Researcher: The target is an archaeal YutG/PgpA domain-containing protein: MKDIVEVLRDEGITVDDIVATALELYVPHPGVETREKADAVFRRELNIALSDPNLALLIYAGILLEERGRMKMLPNLRGEDYERDLTYLIADEVLGMSIAKYIGGYKGTFEYVRYDKAKPGILSRLGPFMDDVIGGLIGGVSSNMYTRAGFS

The starting minibinder is: GEEEIEELIDELAEIVLEKAGVEEDDEKYEEHKDDIKEVFRFFAVMDLSDEEEVQEMIDDLSEYIENYMR

Modeller: All structures and outcomes here are computed predictions, not measurements, and real binding may differ.

Researcher: Ile65, in the binder's third helix, rests against the target's Phe110. What does I65L do?

Modeller: The prediction is essentially unchanged, so the starting design remains the current lead. Leucine only grazes Phe110, suggesting that a close fit here is not essential.

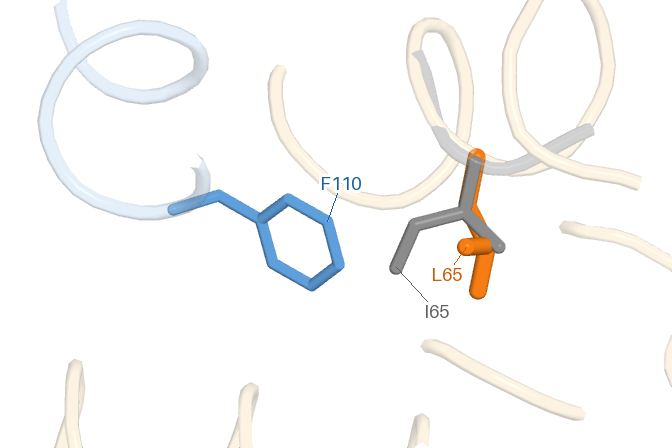
I65L beside target Phe110, with the old side chain in gray, the new one in orange and target residues in blue. In every panel, a dashed line is a polar contact in that particular model; the discussion ignores those that don't recur across predictions.

Researcher: And I65W, at that same contact with Phe110?

Modeller: That gives a predicted loss. Tryptophan reaches Phe110, but binder Ile36 and Leu61 lose it. Despite new contacts elsewhere, the large ring probably crowds its neighbours.

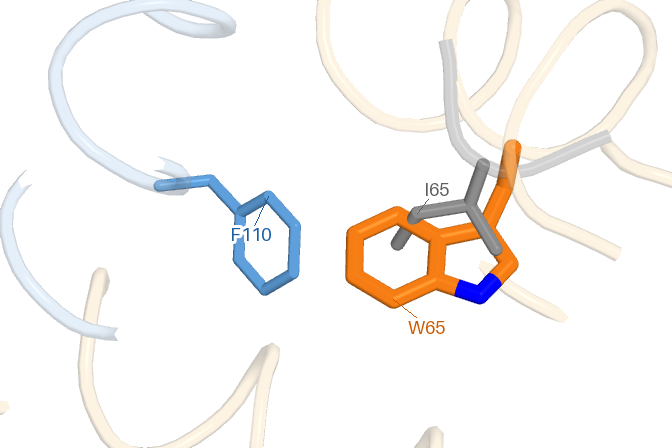
I65W with target Phe110.

Researcher: Take D35N/E53F. Asp35, in the second helix, touches target Phe110 and Val113 and forms a salt bridge with Lys117. Glu53, in the third, packs against target Tyr106 and hydrogen-bonds to it.

Modeller: The pair brings a predicted loss. Asn35 keeps the packing but trades the salt bridge for a hydrogen bond, while Phe53 scarcely reaches Tyr106. Either mutation could be responsible.

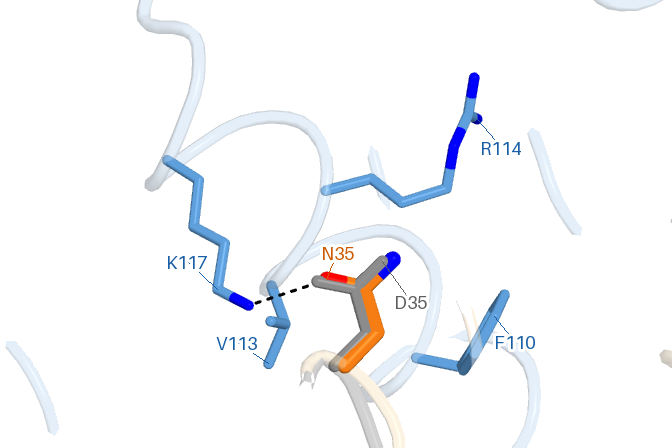
D35N with target Phe110, Val113, Arg114 and Lys117.

Researcher: What about I36M/E53K? Ile36 sits on target Phe110, and Glu53 has that hydrogen bond to Tyr106.

Modeller: It also comes out as a predicted loss. Met36 still meets Phe110, but Lys53 hardly touches Tyr106, and binder Phe43 and Leu61 each drop a contact. A positive charge near target Lys101 may be unwelcome, though the two mutations can't be separated.

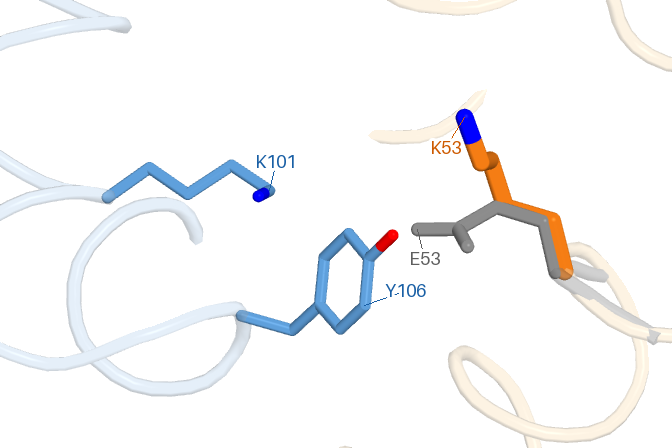
E53K with target Lys101 and Tyr106.

Researcher: Suppose D35F replaces the aspartate that pairs with target Lys117.

Modeller: The predicted loss is large. Phenylalanine touches target Phe110, Val113 and Arg114, but nothing replaces the link to Lys117. Binder Ile36 comes off Phe110 and Phe42 shifts its contacts, so the ring may be too bulky for the helix to sit as before.

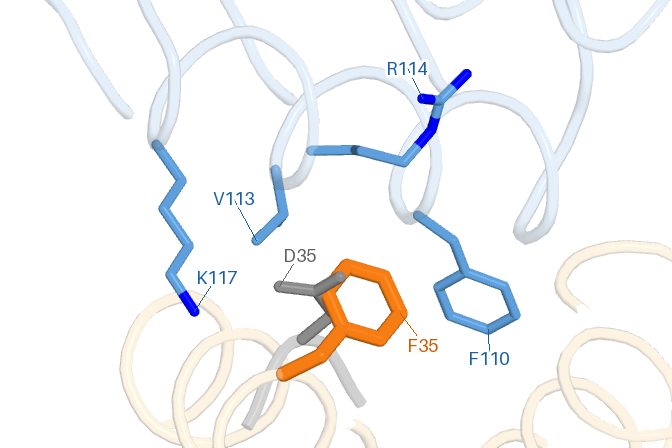
D35F with target Phe110, Val113, Arg114 and Lys117.

Researcher: Phe43, in the second helix, lies against target Met97, Lys101, Tyr106 and Thr109. How does F43I fare?

Modeller: It shows a predicted loss. Isoleucine keeps only a faint touch on Tyr106. The shorter, branched side chain apparently can't span the patch that the ring covers.

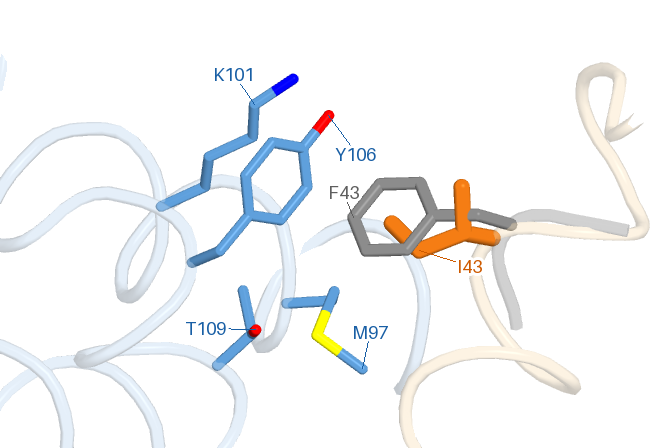
F43I with target Met97, Lys101, Tyr106 and Thr109.

Researcher: Tyr64, in the third helix, contacts target Lys107, Phe110, Glu111, Ser143, Tyr146 and Thr147, with a hydrogen bond to Glu111. What happens with Y64W?

Modeller: The result is a predicted loss. Tryptophan touches all the same residues but makes no hydrogen bond to Glu111, which suggests that the tyrosine hydroxyl matters.

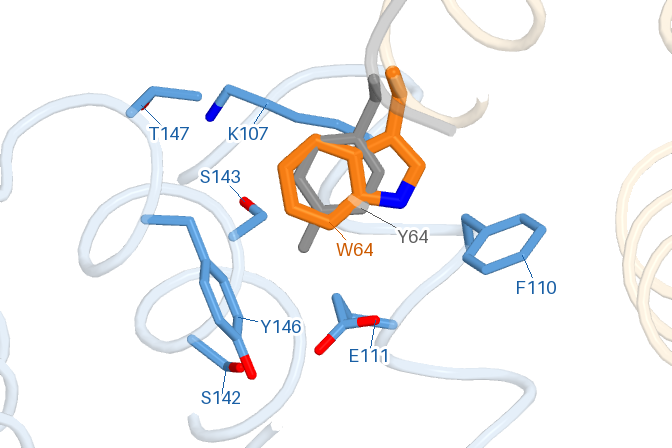
Y64W with target Lys107, Phe110, Glu111, Ser142, Ser143, Tyr146 and Thr147.

Researcher: One turn along, Tyr68 leans on target His29, Tyr146 and Thr147. What about Y68T?

Modeller: There is no appreciable predicted change, and it isn't kept. Threonine retains His29 and Tyr146 while giving up Thr147, so a ring seems optional here.

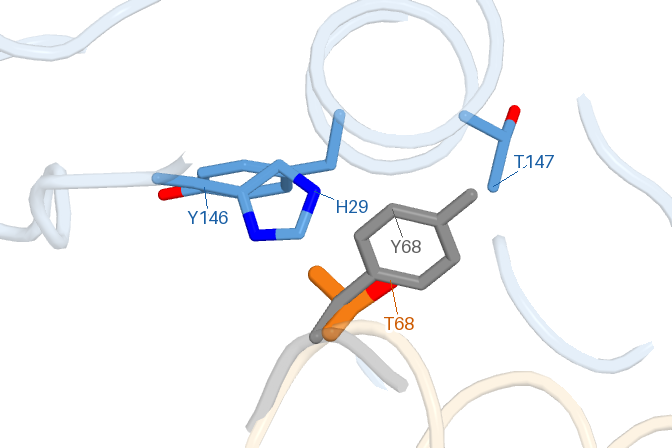
Y68T with target His29, Tyr146 and Thr147.

Researcher: How about D35I? The current lead still has Asp35 against target Phe110 and Val113, bridged to Lys117.

Modeller: This is a predicted gain, and it becomes the current lead. Isoleucine packs against Phe110, Val113, Arg114 and Lys117. Arginine and lysine have long hydrocarbon stems, and a compact nonpolar side chain nestled against them seems to outweigh the salt bridge, without phenylalanine's bulk.

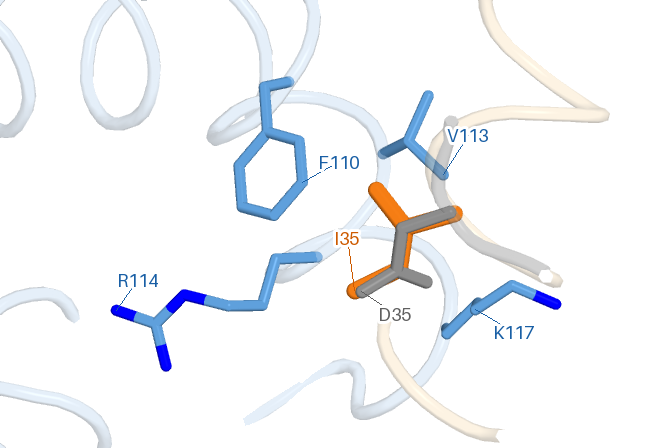
D35I with target Phe110, Val113, Arg114 and Lys117.

Researcher: Consider V45R/M69F. Val45, in the second helix, just brushes target Ile90. Met69, in the binder's tail, now touches target Val27, Phe110 and Tyr146.

Modeller: Together they produce a predicted loss. Arg45 packs against Ile90, and Phe69 adds target Glu111 and Arg114 to the methionine's partners. Those extra contacts don't explain the outcome.

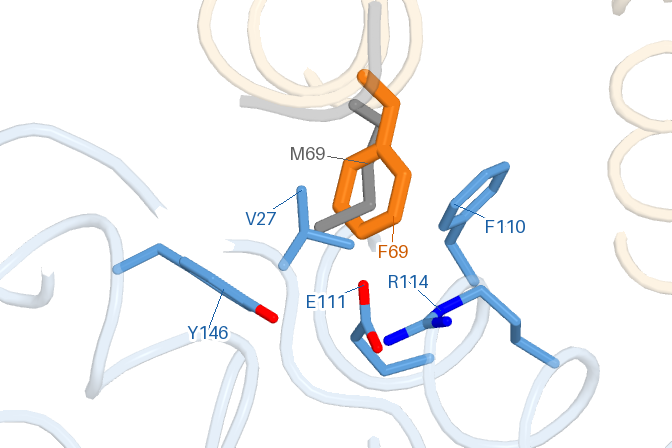
M69F with target Val27, Phe110, Glu111, Arg114 and Tyr146.

Researcher: Met57, in the third helix, packs against target Tyr106. What does M57K do?

Modeller: It causes a large predicted loss. Lysine still touches Tyr106, but binder Phe43 loses target Met97 and Lys101, and Glu53 stops packing against Tyr106. A charge in this nonpolar cluster probably unsettles the surrounding side chains.

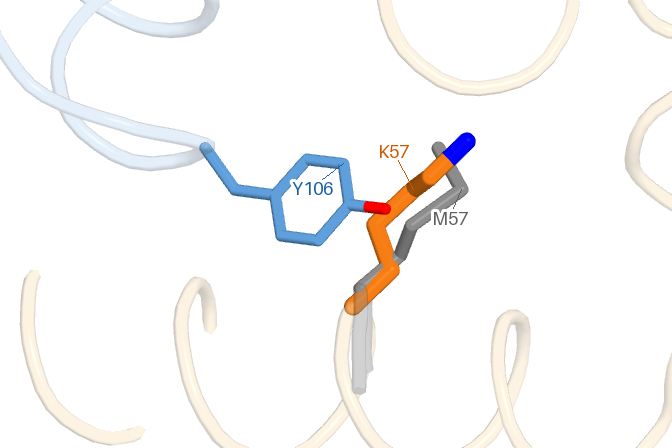
M57K with target Tyr106.

Researcher: And I35D/V45N? Ile35 covers target Phe110, Val113, Arg114 and Lys117, while Val45 is only lightly on Ile90.

Modeller: They amount to a predicted loss. Asp35 recovers the salt bridge but loses Arg114, and Asn45 has no lasting target contact. That fits the earlier preference for isoleucine, although Asn45 may contribute.

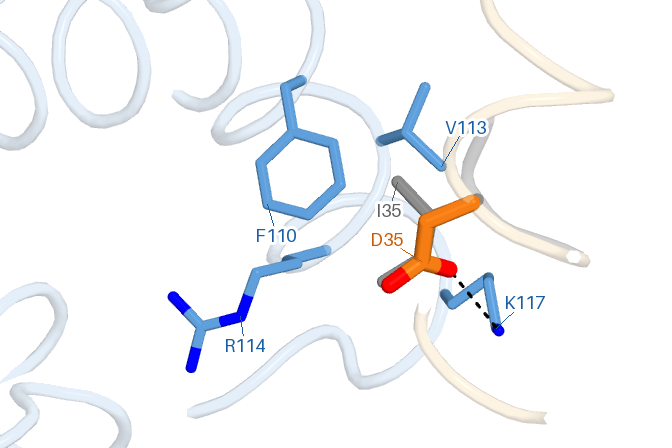
I35D with target Phe110, Val113, Arg114 and Lys117.

Researcher: Glu24 is in a binder loop, with no regular target contact. Does E24P matter?

Modeller: The prediction stays level, and the current lead stands. Proline makes no contact either, and the loop appears to tolerate its rigid backbone.

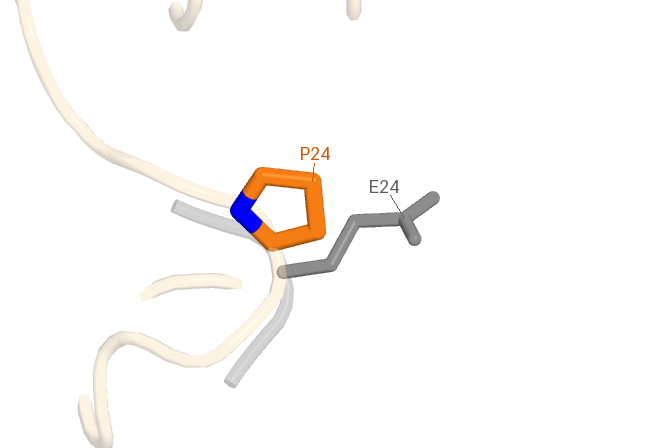
E24P, with no target residue near enough to draw.

Researcher: Take E38G/A44L, both in the second helix. Glu38 touches target Val113, and Ala44 has no stable contact with the target.

Modeller: They give a predicted gain and join Ile35 in the current lead. Gly38 barely meets Val113, and Leu44 makes no steady target contact. Elsewhere, binder Met46 reaches target Ile90 and Glu53 forms a salt bridge with target Lys101, while Met69 leaves Val27. The helix may settle differently, but neither mutation can be credited alone. That bridge also appears in variants with predicted losses, so it isn't enough by itself.

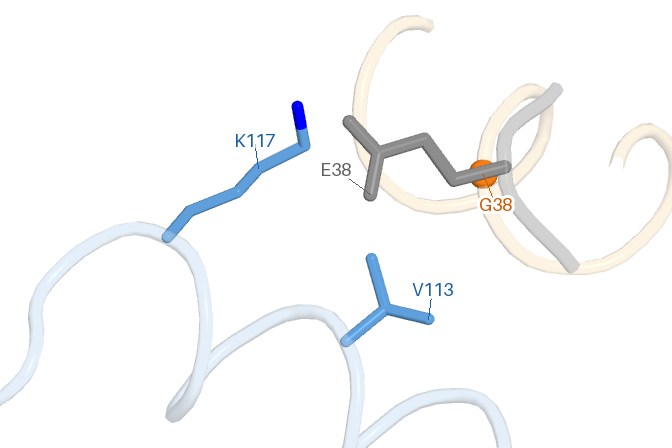
E38G with target Val113 and Lys117.

Researcher: Glu7, in the first helix, doesn't engage the target. What about E7R?

Modeller: The charge reversal is neutral in the prediction and isn't carried forward. Arg7 also stays clear of the target, and binder Met69 regains Val27 with no evident benefit.

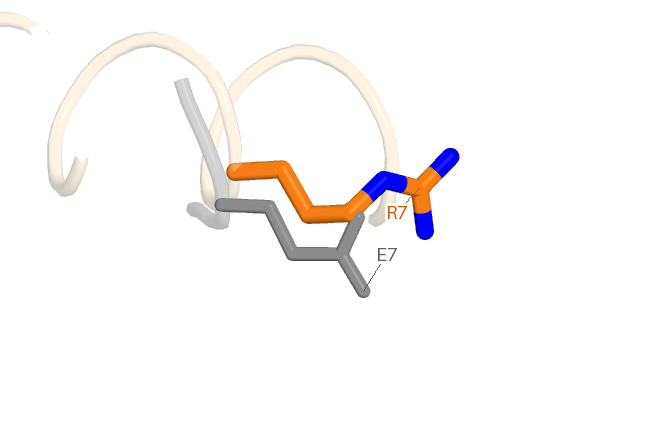
E7R, with no target residue near enough to draw.

Researcher: What about M69F alone? In the current lead, Met69 touches target Phe110 and Arg114.

Modeller: The predicted outcome hardly moves, so methionine stays. Phenylalanine adds target Val27, Glu111 and Tyr146, while binder Glu53 loses its packing on Tyr106. This hints that V45R drove the earlier paired loss, though the current lead has changed since then.

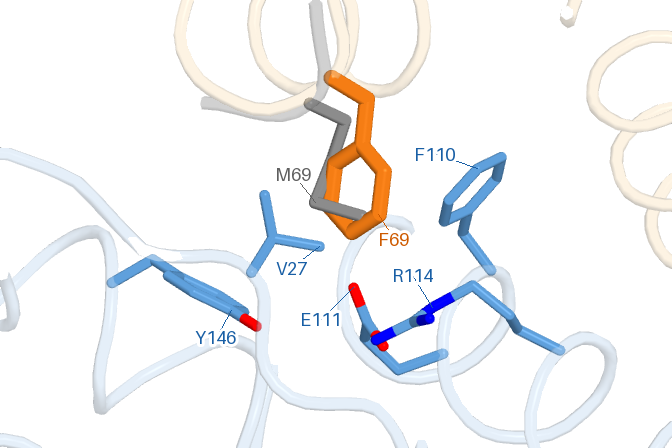
M69F with target Val27, Phe110, Glu111, Arg114 and Tyr146.

Researcher: Which design is best overall?

Modeller: The one carrying D35I/E38G/A44L, a large predicted gain over the start, with a confidently modelled interface. Its sequence is: GEEEIEELIDELAEIVLEKAGVEEDDEKYEEHKDIIKGVFRFFLVMDLSDEEEVQEMIDDLSEYIENYMR

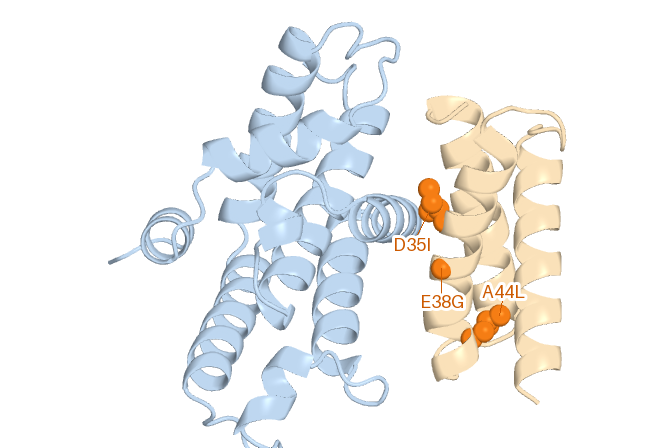
The final complex, with the target in pale blue, the binder in pale orange and side chains that differ from the start as orange spheres.

Researcher: So what does this target want from a binder?

Modeller: The predictions favor nonpolar packing from the second and third helices around target Phe110 and Tyr106. Binder position 35 does best with a compact hydrophobic side chain, isoleucine, against Phe110, Val113 and the stems of Arg114 and Lys117. Position 43 prefers phenylalanine's reach across target Met97, Lys101, Tyr106 and Thr109. Position 57 favors uncharged methionine beside Tyr106, and position 64 a tyrosine that can hydrogen-bond to target Glu111. Binder Ile36, Val39, Phe42 and Leu61 complete the packing, though none is varied alone.

Glu53 looks worth keeping for its polar links to target Tyr106 and Lys101, and Gly38 and Leu44 are favored as a pair, but the evidence for these comes from double mutations. Binder positions 7, 24, 68 and 69 tolerate the single mutations tried, and 65 accepts leucine. The predictions argue against bulky rings at 35 and 65, lysine at 57, isoleucine at 43 and tryptophan at 64. Extra contacts alone don't ensure a predicted gain, especially when neighbouring side chains lose theirs.